The target is a quercetin dioxygenase-like cupin family protein.

Target sequence: MRRLLITTAVYAAFLLPAQAAETPLAAKSAKVTVVFDQALPNVPGKSMKGVLVEYGPGGFTPAHTHAHSAFIYATVLEGAIRSQVNDGPAKVYQKGENFSEKPGDRHAVSSNASDTEPAKLLAVFVVDTADTELTTLIK

Starting minibinder sequence: QRKFTGAKSPPEMILMFLNEAESPEEAERIYREIREAFAEYGGDPADIRFAKNVYEYYKEELEAEAQ

A model of the two together, with the target as the first chain:
């Protein structure tokens, strides 16, 4: 009887990933929070969204896609981030440095460059207001 | 044996290979092959550490799914 309750609890935790709004990707040692979301009054049909990605030591974002309409400006707030856009080289960005992703770009690698220190990345999206799914886990 | 010779970078290939794993045992086999490729052809220490981190993530995910 108690074995059934334990099994049910484990499955329920994995069957509800879409309800974890602050950590939608459920990535190990990574926390994703929407910290800004506003329709742009001066650009009809577009919204600006701020997404804070916090990596623990050795953390990374699993393979994912971005909303098709999204232009992304990302800046390192703390620590160092290793990032690769498309087939470009994987580069390490230090605090205060930035990179961008154009609509249709693939964010092939995103990770903490350190196994010992935390890192933070602020990703700022400009995206169609109707395009509400900012990232989709491939697996 | 997995070889880092294509158009993609080592960290991107590490993510691709380990995302394909369908069991903890398969993730471990893929990780071993990645380690063997680094031992044979050399590799950036940052990529070696990344491979371990990605492997541990997918293995833990697959173990949790199996329960």
């Amino acid at each position: 009887m108690r074995r059934l309750l334990i099994t049910t609890a484990v499955y329920a935790a994995f069957l509800l990933p879409a309800q974890a709004a602050e950590t939608p990707l459920a990535a190990k040692s990574a926390k994703v929070t929407v910290v800004f979301d506003q329709a742009l009054p001066n650009v009809p049909g577009k919204s600006m969204k701020g997404v804070l990605v916090e990596y623990g030591p050795g953390g990374f974002t699993p393979a994912h896609t971005h909303a098709h309409s999204a232009f992304i400006y990302a800046t390192v707030l703390e620590g160092a981030i290793r990032s690769q856009v498309n087939d470009g080289p994987a580069k390490v960005y230090q605090k205060g440095e930035n990179f961008s992703e154009k609509p249709g770009d693939r964010h092939a690698v995103s990770s903490n460059a350190s196994d010992t220190e935390p890192a933070k990345l602020l990703a700022v999206f400009v995206v169609d207001t109707a395009d509400t799914e900012l990232t989709t886990l491939i697996k | 044996q997995r070889k880092f010779t294509g158009a993609k970078s080592p960290p991107e290939m590490i993510l691709m290979f380990l995302n394909e794993a369908e069991s903890p045992e398969e993730a471990e086999r893929i990780y071993r092959e990645i380690r063997e490729a680094f031992a044979e052809y050399g590799g950036d220490p940052a990529d070696i550490r990344f491979a371990k981190n990605v492997y541990e993530y997918y293995k833990e995910e697959l173990e949790a799914e199996a329960q």

All structures and effects described here were predicted by computation, and none was measured in an experiment.

## Variant 1: A21R and A46G

The binder's Ala21, in a loop, had no steady target contact, while Ala46, in helix 3, grazed the target's Arg82. Changing both was expected to hurt binding badly. No reliable pose emerged. Glycine may have loosened the helix, though either change could have been responsible.

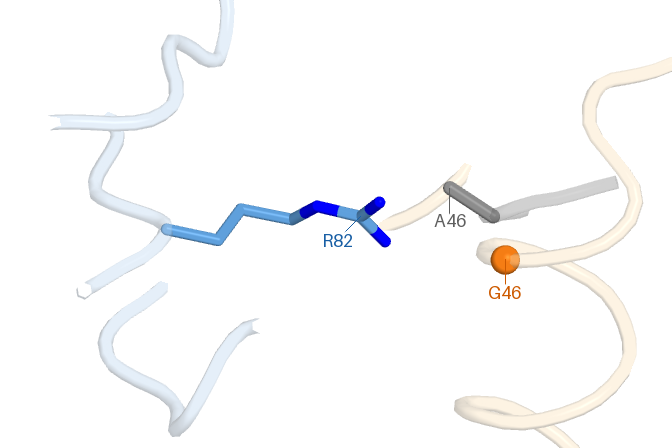
A46G beside target Arg82, with the old side chain in gray, the new in orange and target residues in blue. Only one of the repeated predictions is pictured each time, with dashes for its possible hydrogen bonds; some don't hold up in repeat predictions, and the text doesn't count them.

## Variant 2: N19D and A46Q

Binder Asn19, in helix 1, made a backbone hydrogen bond with target Lys139, and Ala46 again offered only its slight touch on Arg82. This pair was expected to make little difference, so the starting design remained the current lead. Asp19 had no steady contact, while Gln46 packed against Arg82, perhaps offsetting the loss.

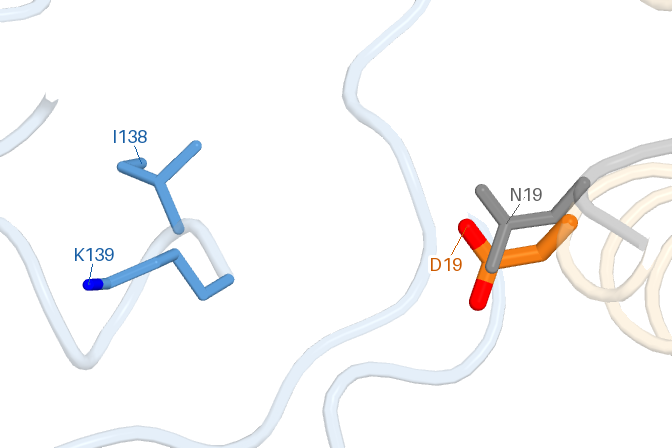
N19D near target Ile138 and Lys139.

## Variant 3: L15F and E60I

Leu15, in the binder's helix 1, rested on target Phe60 and Val109, whereas Glu60, in helix 3, had no regular partner. The changes were expected to hurt severely, and the binder could not be placed with confidence. A phenylalanine ring may have been too bulky for leucine's hydrophobic niche.

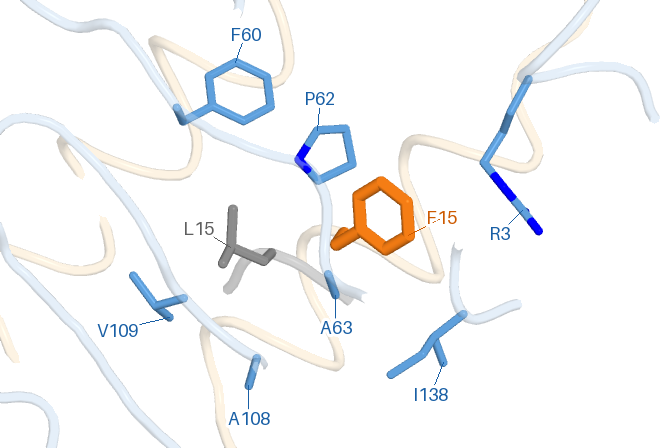
L15F among target residues including Phe60, Pro62 and Val109.

## Variant 4: A46M and A64Y

Two alanines in the binder's helix 3 were enlarged: Ala46, just within reach of target Arg82, and Ala64, which had no steady contact. The combination was expected to help and became the current lead. Met46 packed on target Arg82 and Val92, and Tyr64 on Leu25, although binder Tyr57 lost Ala27. Both longer side chains probably buried nonpolar surface that alanine could not reach.

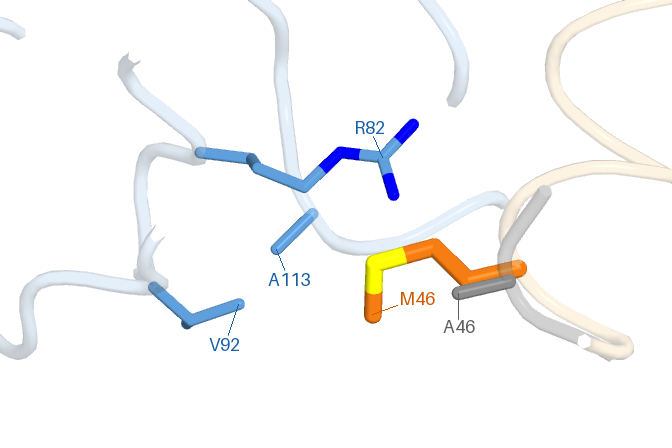
A46M with target Arg82, Val92 and Ala113.

## Variant 5: P11A and Y64A

Binder Pro11, in helix 1, sat against target Arg82 and Val109, and Tyr64 against Leu25. Trimming both was expected to hurt. The pose shifted, Ala11 kept only Val109, and Ala64 lost its contact, so reduced packing was a likely cause.

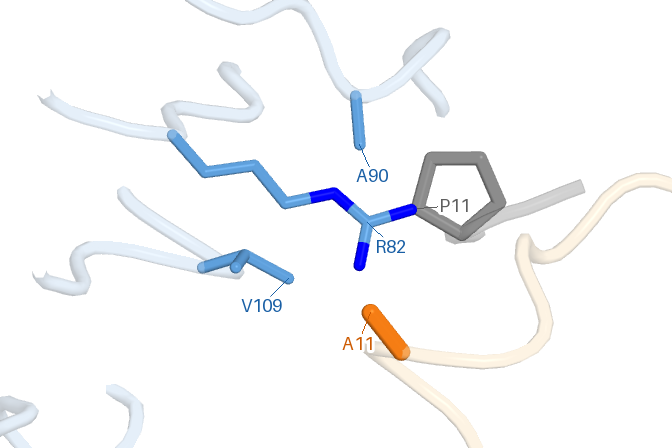
P11A beside target Arg82, Ala90 and Val109.

## Variant 6: E60Y and Y64L

The binder's Glu60 had no steady contact, while Tyr64, one helical turn along, packed on target Leu25. These changes were expected to help, and they joined Met46 in the current lead. Tyr60 lay across target Thr23, Pro24 and Leu25. Leu64 only brushed Leu25, but binder Tyr57 and Glu61 now packed on it too. The aromatic ring likely suited this mostly nonpolar patch better than glutamate had.

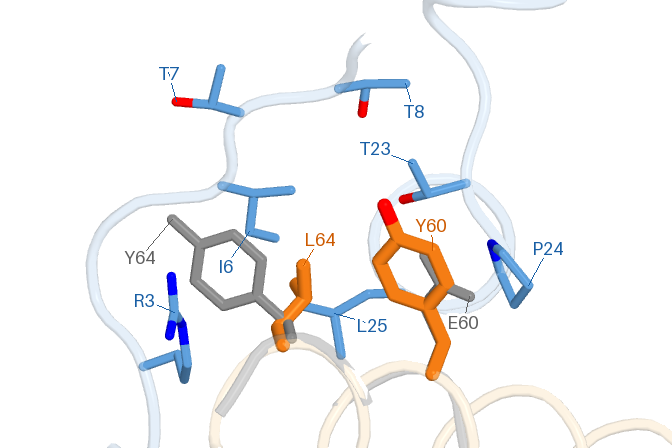
E60Y and Y64L near target Thr23, Pro24 and Leu25, with the old binder laid onto the new pose.

## Variant 7: K8Q and N19G

In the current lead, binder loop residue Lys8 formed a salt bridge with target Asp87 while lying near the like-charged Arg106. Asn19 lightly touched Ile138 and Lys139. Replacing them was expected to hurt considerably. Neither new residue held a contact, and gains elsewhere, including a salt bridge from binder Glu56 to target Lys28, did not compensate. Losing the lysine's charge or weakening helix 1 with glycine could explain this.

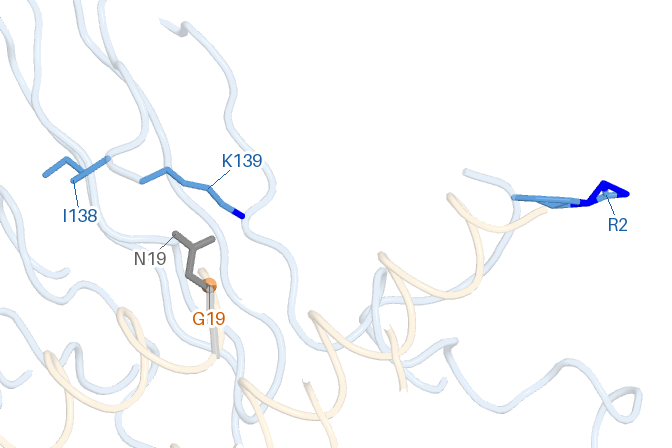
N19G near target Arg2, Ile138 and Lys139.

## Variant 8: E12W and D47E

Binder Glu12, in helix 1, hydrogen-bonded to target Gln84, packed on Ala108 and formed a salt bridge with Arg106, despite the nearby negative Asp87. Asp47, in helix 3, paired with Arg82. The variant was expected to hurt greatly. Trp12 kept Ala108 and made hydrogen bonds with Gln84 and Asp87, but both salt bridges vanished, with Glu47 scarcely reaching Arg82. Binder Ser9 also lost its bond to Gln84. The target's arginines seemed to need precisely placed negative charges.

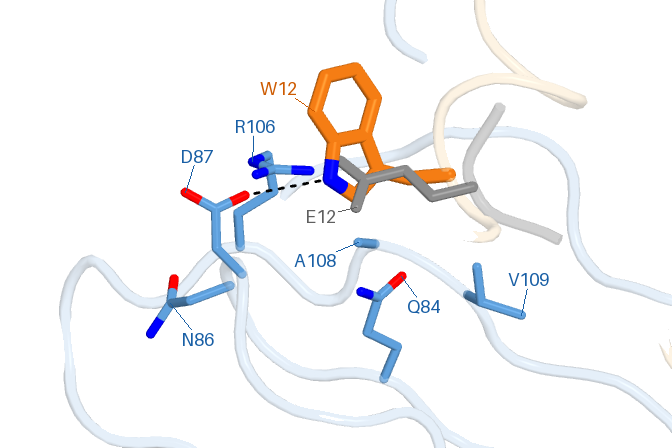
E12W among target residues including Gln84, Asp87, Arg106 and Ala108.

## Variant 9: P11G and M46L

Binder Pro11 and Met46 both packed on target Arg82, with Pro11 also covering Val109 and Met46 covering Val92. Swapping them was expected to hurt a great deal. In the shifted pose, Gly11 hardly met Val109, Leu46 no longer reached Val92, and binder Glu12 lost its bond to Gln84. New salt bridges elsewhere apparently could not replace the close fit.

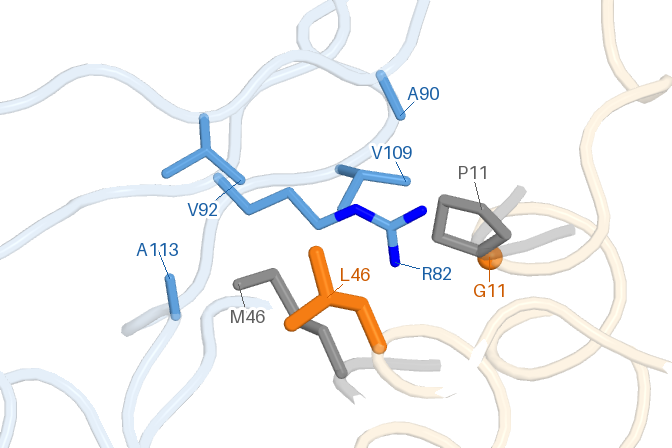
M46L and P11G with target Arg82, Val92 and Val109.

## Variant 10: V54I and E61Y

On the binder's helix 3, Val54 contacted target Phe60 and Glu61 contacted Leu25. Enlarging both was expected to hurt sharply. The prediction gave no trustworthy pose, leaving crowding at either site as only a possible explanation.

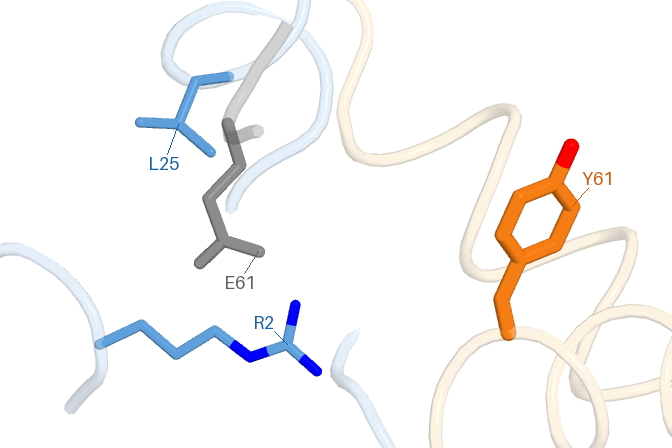
E61Y near target Arg2 and Leu25, with the variant laid onto the earlier design's pose.

## Variant 11: F50D and Y58F

Binder Phe50 packed against target Phe60 and Ser111, while Tyr58, further along helix 3, skimmed Pro62. These changes were expected to hurt heavily, and no dependable pose was found. Aspartate would put a charge where two aromatic rings had met, a plausible penalty, though removing the tyrosine hydroxyl may also have mattered.

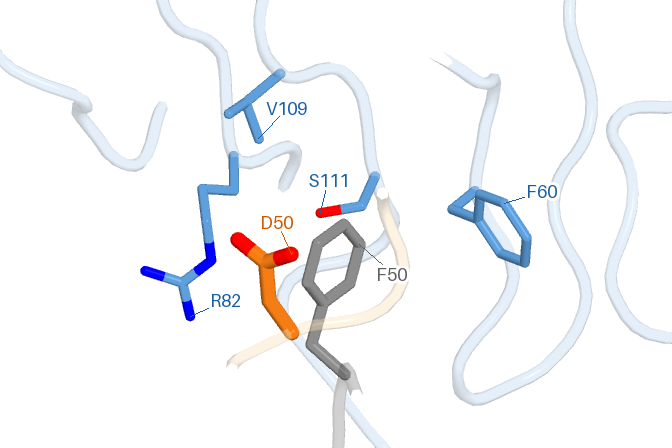
F50D with target Phe60, Arg82, Val109 and Ser111.

## Variant 12: G6S and N19E

The binder's Gly6 lay in a loop without a steady contact, and Asn19 grazed target Ile138 and Lys139. Altering the two was expected to hurt badly. Ser6 found no partner, and Glu19 only brushed Ile138. The pose moved, separating binder Leu15, Tyr57 and Tyr60 from target Val109, Lys28 and Pro24, respectively. The local contacts did not explain that shift.

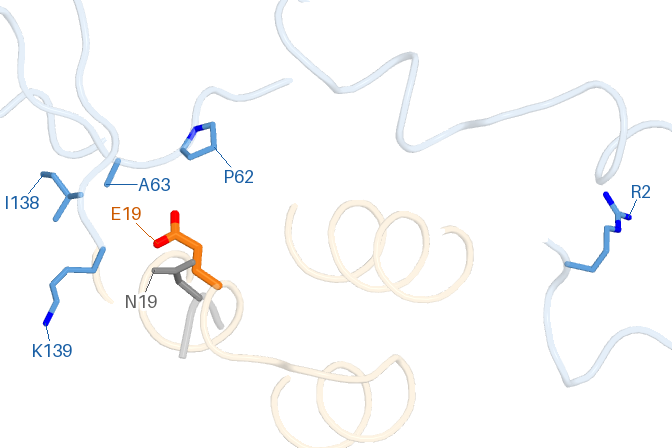
N19E near target residues including Ile138 and Lys139.

## Variant 13: M46H and R49H

Binder Met46 covered target Arg82 and Val92, and Arg49, a turn away, packed and formed a salt bridge with Asp115. Two histidines here were expected to hurt substantially. His46 kept methionine's partners and added Ala113, but His49 touched Asp115 without a salt bridge, and binder Leu15 lost Val109. Histidine, shorter and usually uncharged, was probably a poor substitute for arginine.

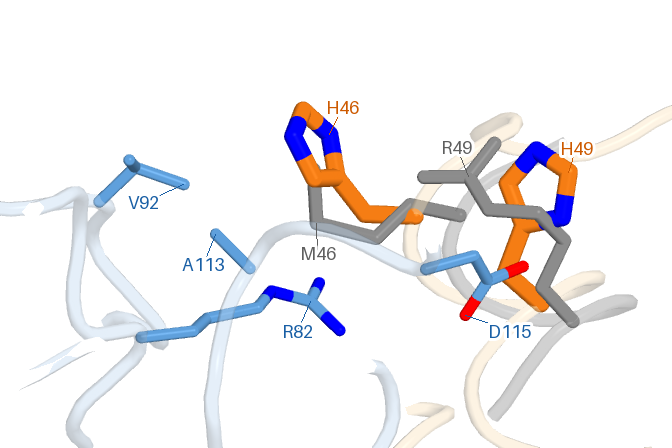
M46H and R49H with target Arg82, Val92, Ala113 and Asp115.

## Variant 14: S9D and M46Y

Ser9, in a binder loop, hydrogen-bonded to target Gln84, while Met46 lay on Arg82 and Val92. This pair was expected to hurt markedly. Yet Asp9 kept the bond, and Tyr46 packed on Arg82 and Ala113 and hydrogen-bonded to Ser111 and the Asn112 backbone. The Val92 contact was gone, but the contacts alone did not account for so large a decline.

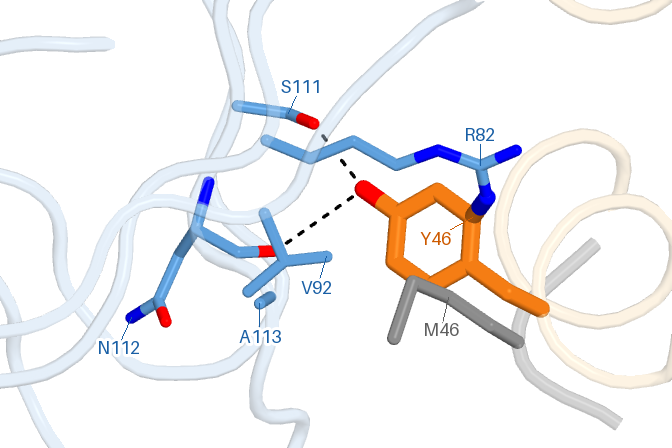
M46Y with target Arg82, Val92, Ser111, Asn112 and Ala113.

## Variant 15: K8P and Y60E

Binder Lys8 paired with target Asp87, and Tyr60 spanned Thr23, Pro24 and Leu25. The changes were expected to hurt severely. The binder shifted, Pro8 had no steady contact, Glu60 reached only Leu25, and binder Glu61 lost its packing there. Both the missing salt bridge and the missing ring probably contributed.

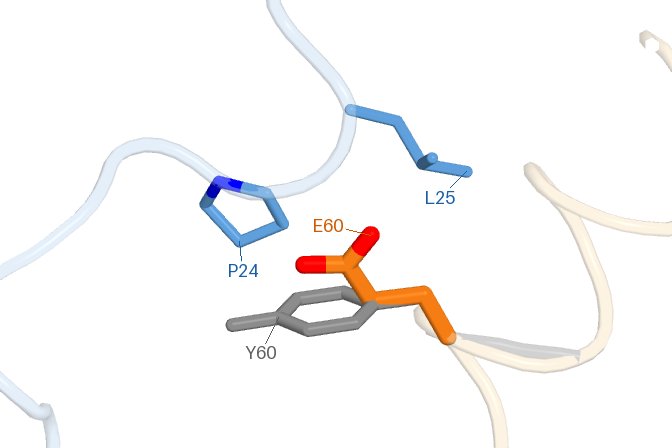
Y60E beside target Pro24 and Leu25, with the old binder laid onto the new pose.

## Variant 16: P11L and E61R

The binder's Pro11 nestled against target Arg82 and Val109, and Glu61 against Leu25. Replacing both was expected to hurt greatly. Leu11 held only Val109, while binder Glu12 lost Gln84 and Leu15 lost Val109, suggesting that helix 1 sat less well. Arg61 kept Leu25 but brought a positive charge near target Lys139, a likely source of repulsion.

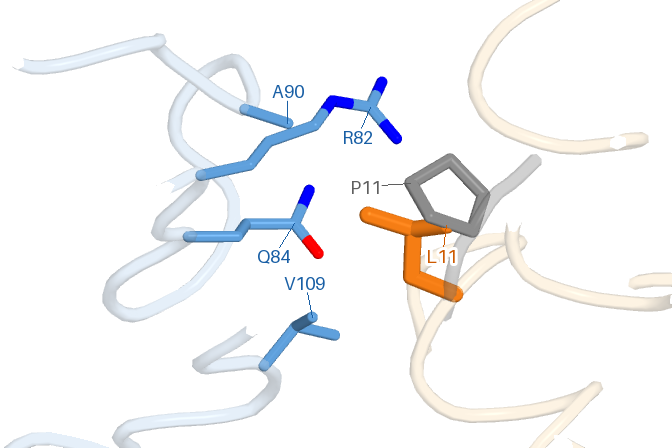
P11L with target Arg82, Gln84, Ala90 and Val109.

## Variant 17: P11T and M46R

Binder Pro11 and Met46, both neighbors of target Arg82, gave way to polar residues. This was expected to hurt badly, and no convincing pose resulted. Arg46 might have repelled Arg82, and threonine may have lacked proline's compact, rigid fit.

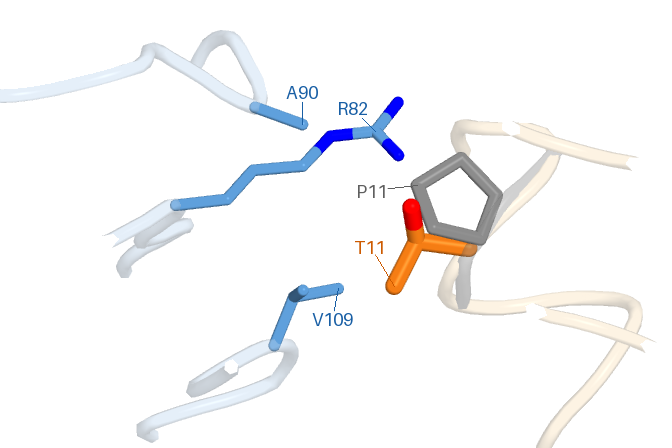
P11T near target Arg82, Ala90 and Val109, with the variant laid onto the earlier design's pose.

## Variant 18: M46E and Y58F

Binder Met46 packed on target Arg82 and Val92, and Tyr58 just touched Pro62. Here the changes were expected to hurt considerably, leaving the pose unresolved. Glutamate could in principle have paired with Arg82, but might have suited the nonpolar Val92 poorly. Y58F had also appeared in an earlier variant with no reliable pose, so it remained a suspect.

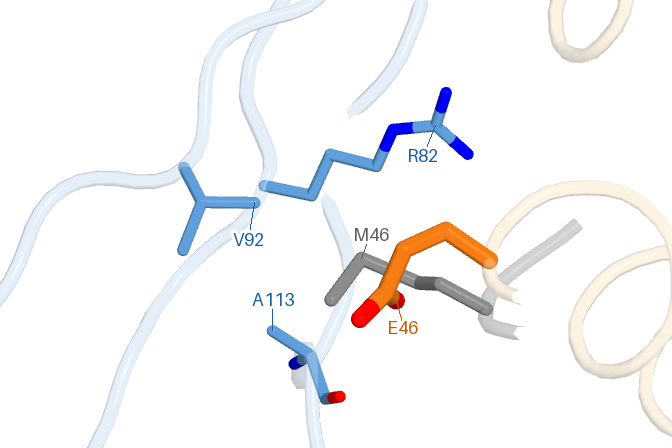
M46E with target Arg82, Val92 and Ala113.

## What the predictions favor

The best design was variant 6, carrying A46M, E60Y and A64L relative to the start. It was predicted to bind far better than the starting design, with a confidently modelled interface.

Final sequence: QRKFTGAKSPPEMILMFLNEAESPEEAERIYREIREAFAEYGGDPMDIRFAKNVYEYYKYELELEAQ

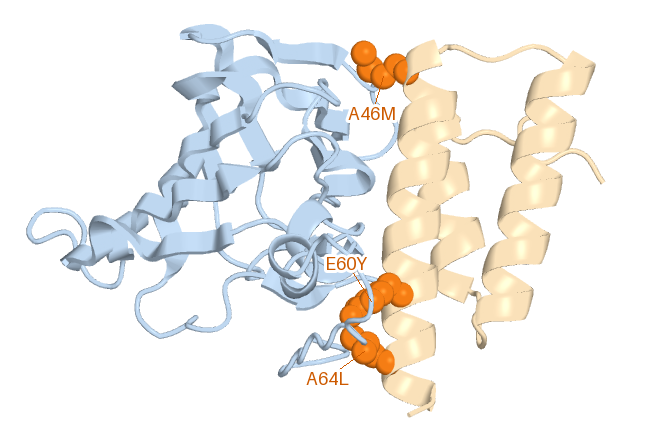
The final complex, with the target in pale blue, the binder in pale orange and side chains that differ from the start as orange spheres.

Because changes always came in pairs, individual preferences are inferences. The predictions favor a close-fitting hydrophobic center, with binder Leu15, Phe50, Val54 and Tyr57 around target Phe60, and a compact Pro11 against Arg82 and Val109. They also favor extending that surface with a long, flexible methionine at 46 toward target Val92 and an aromatic ring at 60 over Thr23, Pro24 and Leu25.

Around this center, they favor matched charges: binder Lys8 with target Asp87, Glu12 with Arg106, Asp47 with Arg82, and Arg49 with Asp115. Small polar side chains supply hydrogen bonds, from binder Ser9 to target Gln84 and from Asn53 to Lys28 and Asp115.

The changes to avoid are those that replace Pro11, break these salt bridges, add bulk or charge beside target Phe60, or put glycine in a binder helix. At binder position 46, charged, aromatic and leucine side chains appeared only in much poorer variants, even when they made additional contacts.